# Reshaping a minibinder against ArlR

The surface this binder comes to cover on the response regulator ArlR is made mostly of helices and adjoining loops, with a mix of nonpolar and charged side chains. The binder is a 64-residue miniprotein with two helices.

Target sequence: MQILLVEDDLRLGKMMRLLLMKQNNVVTWLTSGEDAIDYAATNRYDIILLDWMLPDVQGIDILKQLREQHITTPIIMMTAKGELEDKISGFETGADDYIVKPFEFVELNMRINALHRRSVGQVTSILEVGPISVDTIKQRVRIRNNDINLTHKEYTLLVLLMEYEGIVPKDMILDKVWSIDEIVSDNNVETLIKRLRQKLGTDIQPYKIKAVRNMGYTLTHDPS

Starting binder sequence: HRRRPLTPEERETVEQRIAYLTFLIAYIQQMIAEGGDMAEADRRQNEQDIADLRAIRAEYRAEL

Here is the predicted structure of the unmutated complex.
């Protein structure tokens, strides 16, 4: 799994990172909350482990911002005993689970696996269209086996184009890629398409992203 | 003044972390012992991980 760990205690963070890595996870460990928002917005993670008390911000405020951006990644809040009882009334915060410090790593691992199992269901992990390969669990994009770094919006657009048969309407791109709270226009779609084309380059030939005037975009085989 | 007595809850936390560090060190040591053809880079990383975990465990032990 791809795990984002947000924990400012260097000893606990190092120990947690190594424990999770030895269980065949890829772990990104952050010690500040401001970095967590940027990382979660530009990359896809299977699980976020988020400390409530961070030196720069409170974890609950990060959680609210992520949910406002329509990031649905499962989040486990790591909290103190009193904070859980006083601050949490049902699921009004948008967290998927809570764990109280001090916790046992067996308990943490069980909660991680339970949330991951729910989020993946029975969906297949790999999408392929020509030379383009996407691991949807790891959110890893490859062209001819070379990794490509996409933003979250670029990734979402690529997956939409790969999964949809035919022309993807501009309105569908707006609805799937941007949140309802963002102010966006057709120009935002055109800009995002241009960025995605640039990152895919010519290595996706004979495939290309084709614009269909007054309709939308399609990822199609362009025979020569 | 930097060695204040731990509360019972703080002591329990430190002891649990020491136990987990001890388990994790032993697990990695067993991986090294069983992996006779382990790549040299992987062996060095596991040895570094053990050293790091031992240092962390020593810091926790000093708090007790």
């Amino acid at each position: 799994m791809q795990i984002l760990l947000v924990e400012d205690d260097l000893r606990l963070g190092k120990m947690m990172r190594l424990l999770l890595m030895k269980q065949n996870n890829v772990v990104t460990w952050l010690t500040s909350g401001e970095d967590a928002i940027d990382y979660a917005a530009t990359n896809r993670y299977d699980i976020i482990l988020l400390d409530w008390m961070l030196p720069d911000v409170q974890g609950i405020d990060i959680l609210k911002q992520l949910r406002e951006q329509h990031i649905t990644t499962p989040i486990i809040m790591m909290t103190a005993k009193g904070e859980l009882e006083d601050k949490i009334s049902g699921f009004e915060t948008g967290a998927d689970d809570y764990i109280v410090k001090p916790f046992e790593f067996v308990e943490l691992n069980m909660r991680i696996n339970a949330l991951h199992r729910r989020s993946v269901g029975q969906v297949t992990s790999i999408l392929e269209v020509g030379p383009i390969s996407v691991d949807t669990i790891k959110q890893r994009v490859r062209i001819r086996n070379n990794d490509i770094n996409l933003t979250h919006k670029e990734y979402t657009l690529l997956v939409l184009l790969m999964e949809y048969e035919g022309i993807v309407p501009k309105d569908m791109i707006l609805d799937k890629v941007w949140s309802i709270d963002e102010i966006v226009s057709d120009n935002n779609v055109e800009t995002l398409i241009k960025r995605l084309r640039q990152k895919l380059g010519t290595d996706i030939q004979p495939y290309k992203i084709k614009a269909v005037r007054n309709m939308g975009y399609t990822l199609t085989h362009d025979p020569s | 003044h930097r060695r204040r007595p731990l509360t019972p809850e703080e002591r329990e936390t430190v002891e649990q972390r020491i136990a987990y560090l001890t388990f994790l060190i032993a697990y990695i040591q067993q991986m090294i012992a069983e992996g006779g053809d382990m790549a040299e880079a992987d062996r060095r990383q596991n040895e570094q991980d053990i050293a790091d975990l031992r240092a962390i465990r020593a810091e926790y032990r000093a708090e007790l």

Every structure and binding effect here is a computed estimate that awaits experimental confirmation. Replacements are always in the binder, and each mutant is made from the best design so far and compared with it.

## Glu59Lys + Tyr60Leu

The starting design has no reliable placement on ArlR, so the contacts of these helix 2 residues are unknown. Would replacing both compromise the binder's hold? Yes, the predicted hold weakens. The mutant cannot be placed reliably either, so contacts offer no explanation.

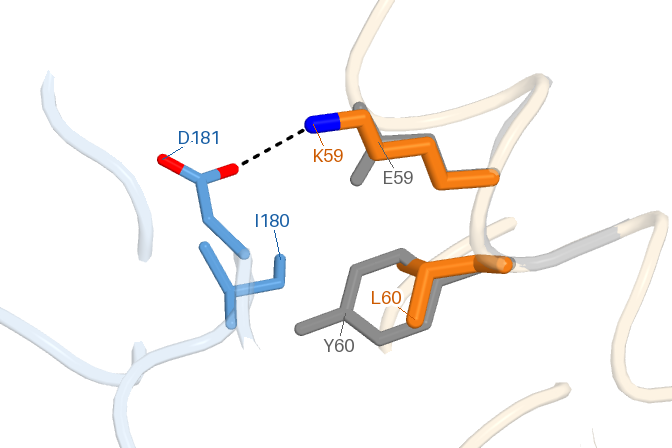
Glu59Lys + Tyr60Leu near target Ile180 and Asp181, with the old binder laid onto the new pose, old side chains gray, new ones orange and target residues blue. Only one of the repeated predictions is pictured each time, with dashes for its possible hydrogen bonds; a bond that most other predictions lack is treated as absent in the text.

## Glu9Gly + Glu59Tyr + Tyr60Gln

Binder Glu9, in helix 1, also has no known partner. How does changing it along with positions 59 and 60 rank against the start? Below it in predicted binding, with the pose still unsettled.

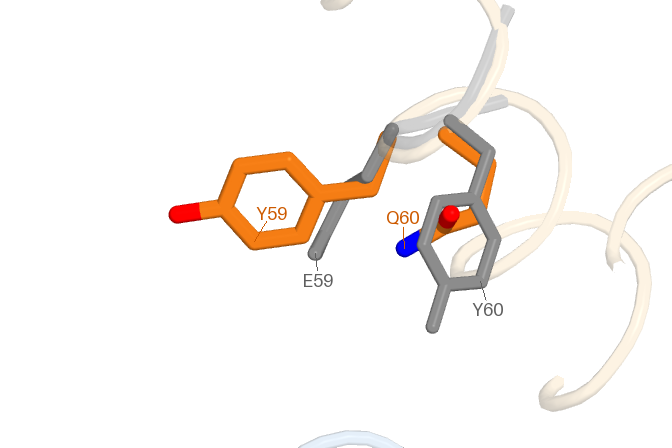
Glu59Tyr and Tyr60Gln, with the old binder overlaid and no target residue close enough to draw.

## Glu9Arg + Leu24Glu + Glu63Lys

These replacements alter charge on both helices, at positions with unknown contacts. Do they disrupt association? Yes, computed association suffers. Without a trustworthy pose, the cause stays open.

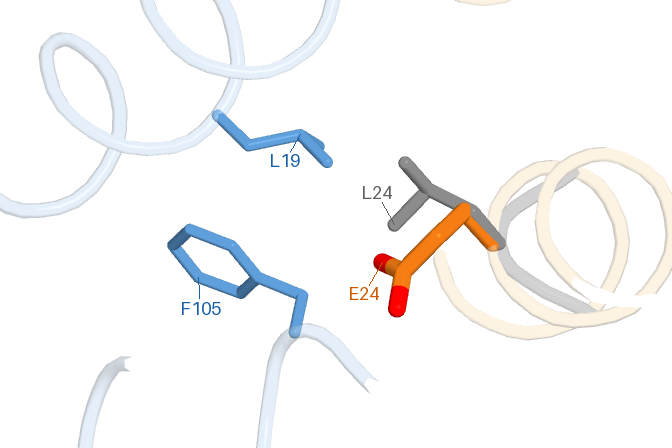
Leu24Glu beside target Leu19 and Phe105, with the old binder overlaid.

## Ile56Phe + Glu63Asp

One helix 2 side chain grows and another shortens, neither with established partners. Does the fit improve? No, predicted binding worsens, and no dependable structure shows why.

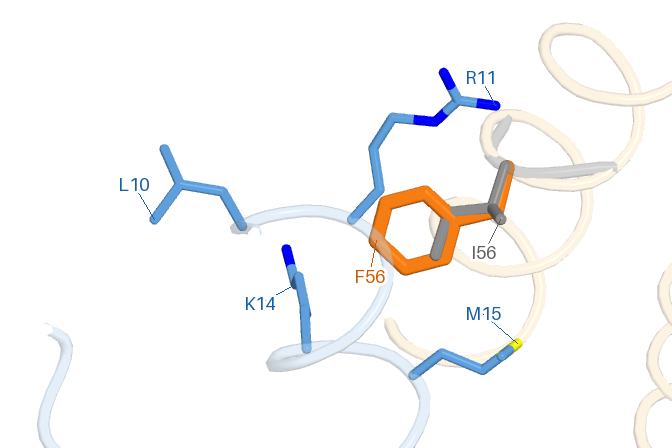
Ile56Phe near target Leu10, Arg11, Lys14 and Met15, with the old binder overlaid.

## Asp52Val

An acid in helix 2, its contacts unknown, becomes a small nonpolar residue. Does the mutant gain or lose affinity? Neither: predicted affinity is about the same. The pose remains uncertain, and Asp52 stays.

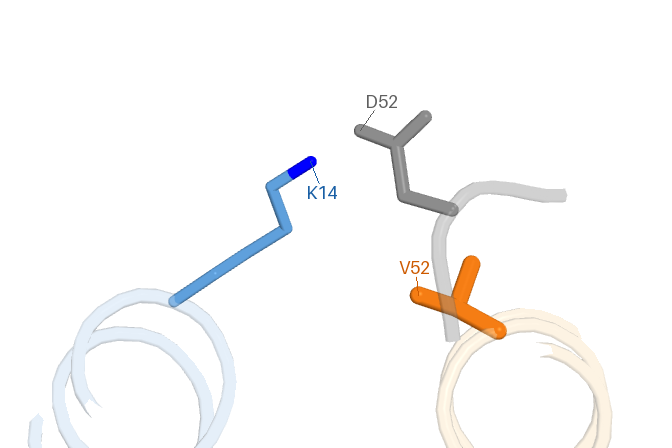
Asp52Val beside target Lys14.

## Asp49His

Binder Asp49 lies about a turn earlier, also without a known partner. Would histidine compromise the hold? Yes, the modelled hold loosens, though the placement is too uncertain to supply a reason.

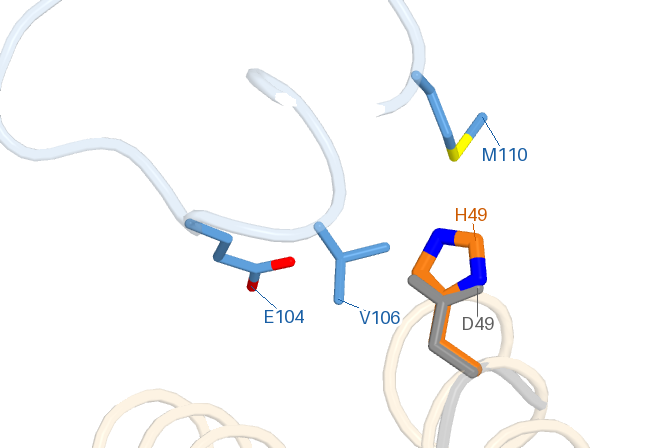
Asp49His near target Glu104, Val106 and Met110, with the old binder overlaid.

## Asp52Gln

Binder Asp52, still unplaced, now becomes a neutral amide. Where does this mutant rank? About level with the start in predicted binding. Gln52 only grazes target Lys14 and Leu18, perhaps too lightly to matter, and is not kept.

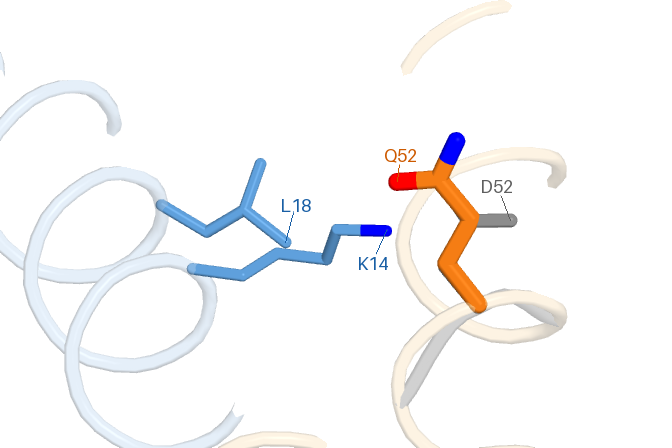
Asp52Gln beside target Lys14 and Leu18, with the old binder overlaid.

## Leu21Phe + Leu53Arg

Each helix gives up a leucine whose contacts are undetermined. Does this disrupt association? Yes, association is predicted to weaken. No credible pose emerges to explain it, and the start remains the best design so far.

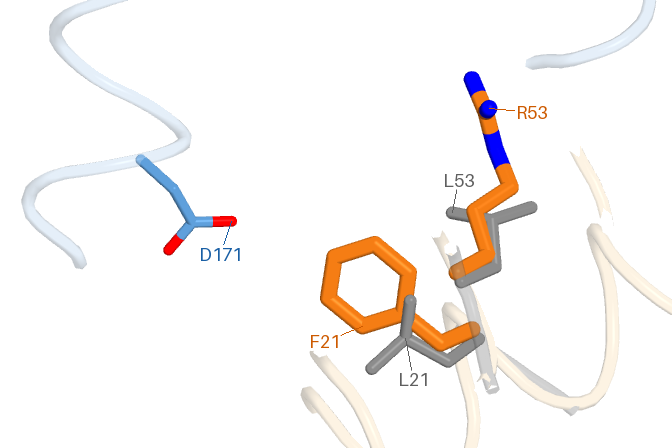
Leu21Phe + Leu53Arg with target Asp171 drawn and the old binder overlaid.

## Tyr20Phe

Binder Tyr20, in helix 1 and without known contacts, loses its hydroxyl group. Does the fit improve? Yes, predicted binding improves greatly, and this becomes the best design so far.

The binder now has a well-defined pose, with Phe20 nestled among target Met15, Leu19, Phe103, Glu104 and Phe105. These surroundings are mostly nonpolar. Burying a hydroxyl without a hydrogen-bond partner is costly, which may be why the plain ring suits them better.

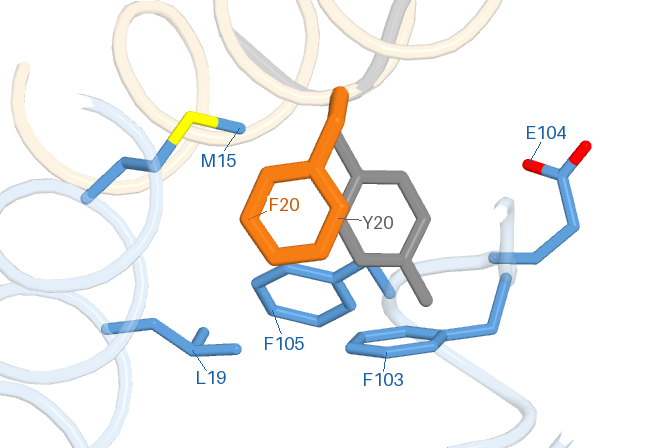
Tyr20Phe among target Met15, Leu19, Phe103, Glu104 and Phe105, with the old binder overlaid.

## Gln16Ile + Met31Ile

In helix 1, Gln16 rests against target Pro102 and Phe103 and hydrogen-bonds to the latter's backbone, while binder Met31 touches target Lys22. Do two isoleucines gain or lose affinity? They gain predicted affinity, and both are carried forward.

Ile16 gives up the hydrogen bond but lies against target Pro102, Phe103 and Glu104, and Ile31 keeps the Lys22 contact. Binder Phe20 now reaches target Leu108, and binder Tyr27 reaches target Gln23. Broader packing plausibly outweighs the lost bond, but neither replacement can be credited alone.

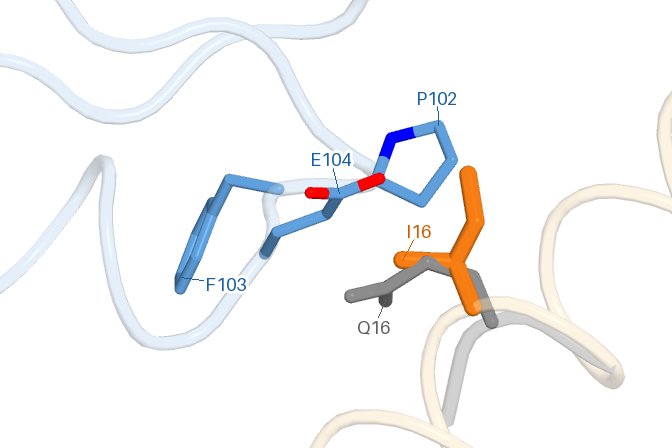
Gln16Ile beside target Pro102, Phe103 and Glu104.

## Leu21Ala + Phe23Asp + Leu24Val

In the middle of helix 1, Leu21 touches target Met15, Phe23 touches target Phe105, and Leu24 touches both plus target Leu19. Would three smaller side chains compromise the hold? Unlikely; the hold is predicted to tighten, and all three join the best design so far.

Ala21 only brushes Met15, Asp23 still meets Phe105, and Val24 retains Leu19 and Phe105. Target Met15 also loses binder Arg17 but gains Ile56 and Tyr60 from helix 2. Trimming the first helix may let the second settle closer, although the individual effects cannot be separated.

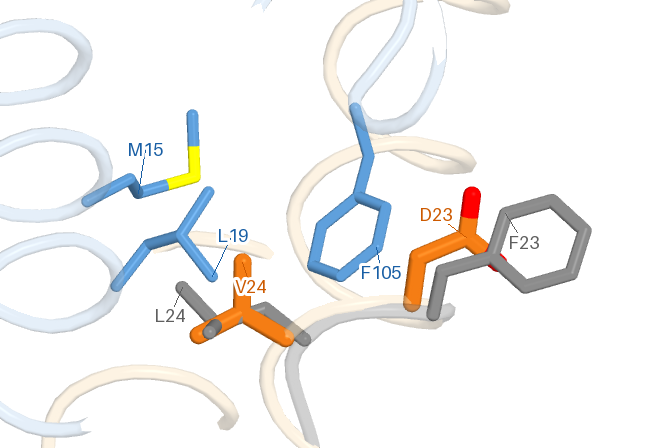
Phe23Asp and Leu24Val near target Met15, Leu19 and Phe105, with the old binder overlaid.

## Ile28Met + Tyr60Leu

Binder Ile28 leans on target Lys22, and Tyr60 spans target Arg11 and Met15. How does this mutant rank against the best design so far? Below it in computed binding.

Met28 still touches Lys22, but Leu60 keeps only Arg11. Binder Asp49 stops packing against target Lys22, and binder Arg17 comes close to the similarly positive target Lys101. Lost packing and charge repulsion could both contribute.

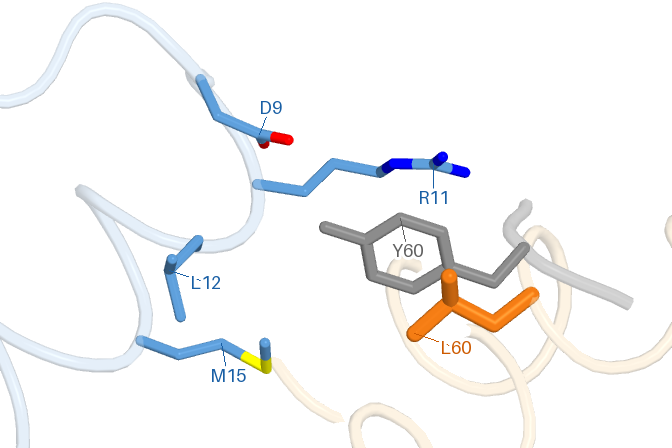
Tyr60Leu near target Asp9, Arg11, Leu12 and Met15.

## Ile28Gln + Asp42Asn

Binder Ile28 sits against target Lys22, while Asp42 in helix 2 just skims target Thr151. Do two amides disrupt association? Yes, predicted association is severely disrupted.

The binder shifts. Gln28 has only a glancing contact with target Leu18, and Asn42 hydrogen-bonds to the backbone of target Ile183. Binder Asp23 and Val24 leave target Phe105, and binder Phe20 leaves target Leu108. New contacts with target Leu12, Met15 and Leu19 apparently fail to make up for the disturbed core.

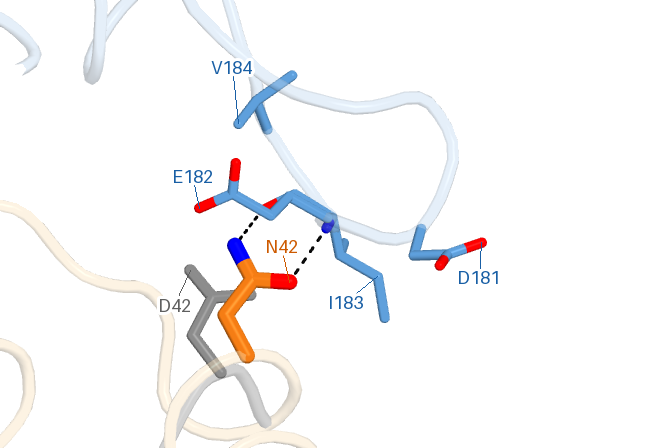
Asp42Asn near target Asp181, Glu182, Ile183 and Val184, with the old binder overlaid.

## Gly35Asn

At the end of helix 1, Gly35 makes a backbone hydrogen bond to target Asn149. Does asparagine improve the fit? No, predicted binding is essentially unchanged, and glycine stays. Asn35 has no persistent target contact, which suggests that this peripheral bond contributes little.

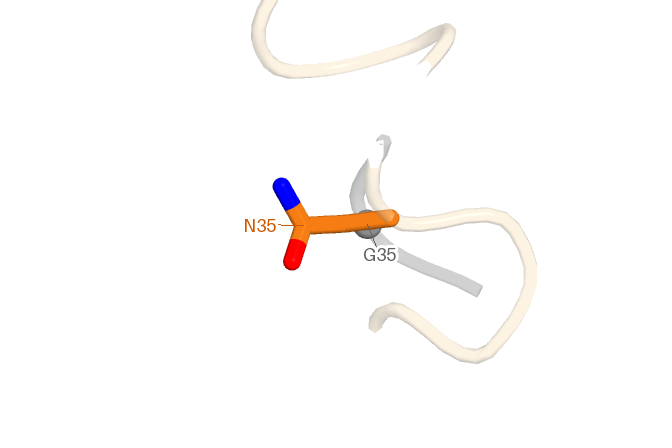
Gly35Asn, with no target residue close enough to draw.

## Arg17Lys + Asp49His + Glu59Val

Binder Arg17, Asp49 and Glu59 form salt bridges with target Asp9, Lys22 and Arg11, respectively. Arg17 also touches target Leu12, and Asp49 target Leu18. Does the mutant gain or lose affinity? It loses a great deal of predicted affinity.

Lys17 scarcely reaches target Asp9 and Met15. His49 keeps its packing and hydrogen-bonds to Lys22, while Val59 simply rests on Arg11. All three salt bridges are gone, which is the likely cause, though their shares are unknown.

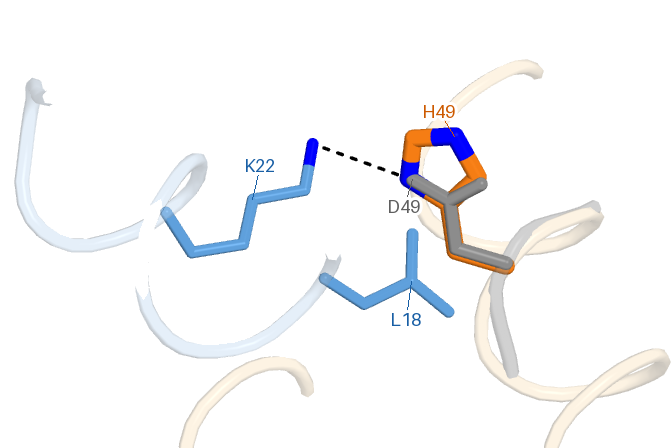
Asp49His beside target Leu18 and Lys22.

## Arg17Phe + Glu34Tyr + Asp49Trp

Binder Arg17 and Asp49 pair with target Asp9 and Lys22, while binder Glu34 has no lasting contact. Would three aromatic residues compromise the hold? Yes, it is expected to weaken sharply.

Phe17 lies against target Leu12, Met15 and Pro102, and Trp49 against target Leu18, Met21 and Lys22. Tyr34 grazes target Arg213, and binder Tyr27 loses target Phe105. The added nonpolar contact seems a poor trade for two salt bridges.

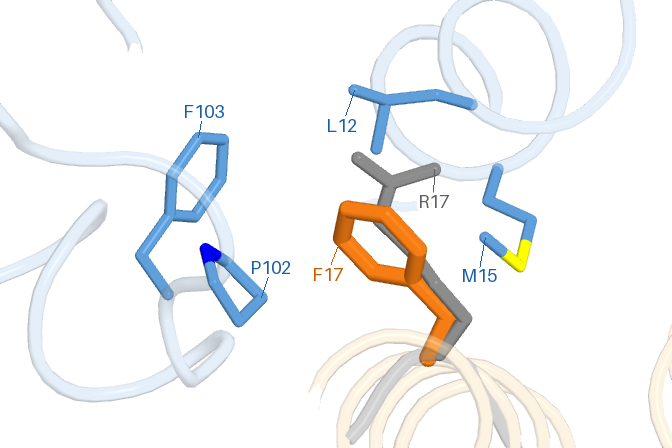
Arg17Phe near target Leu12, Met15, Pro102 and Phe103, with the old binder overlaid.

## The final design

The best design overall carries Gln16Ile + Tyr20Phe + Leu21Ala + Phe23Asp + Leu24Val + Met31Ile, all in helix 1. Its predicted binding is far better than the start's, and its interface is modelled with confidence.

Final binder sequence: HRRRPLTPEERETVEIRIAFATDVIAYIQQIIAEGGDMAEADRRQNEQDIADLRAIRAEYRAEL

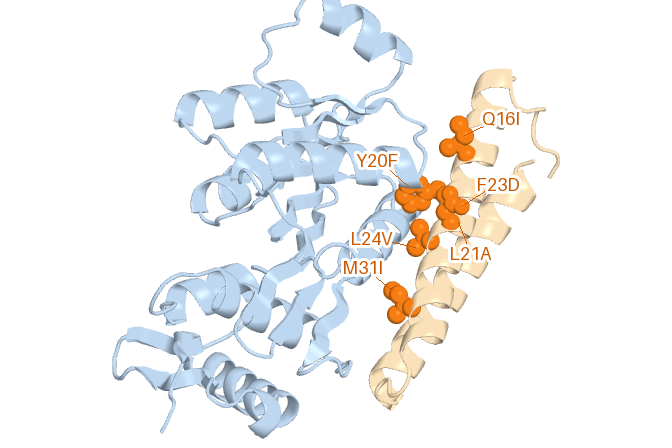
The whole final complex, with the target pale blue, the binder pale orange and side chains that differ from the start as orange spheres.

## What ArlR wants from a binder

The predictions favor a nonpolar core built around phenylalanine at binder position 20, the only replacement shown to help on its own. It fits the target patch formed by Met15, Leu19, Phe103, Phe105 and Leu108. Isoleucines at binder positions 16 and 31 are favored as a pair, and smaller side chains at 21, 23 and 24 as a group. From helix 2, Leu53, Ile56 and Tyr60 help cover target Met15.

Around that core, the predictions favor complementary charges. Binder Arg17 pairs with target Asp9, Asp49 with target Lys22, and Glu59 and Glu63 with target Arg11. Binder Asp52 pairs with target Lys14, although replacing it makes little difference in the starting design.

The changes to avoid are restoring the hydroxyl at position 20 and trading away several salt bridges, even for larger packing residues. Binder Ile28 and Tyr60 also look worth keeping, with the caveat that they are only ever replaced alongside other residues.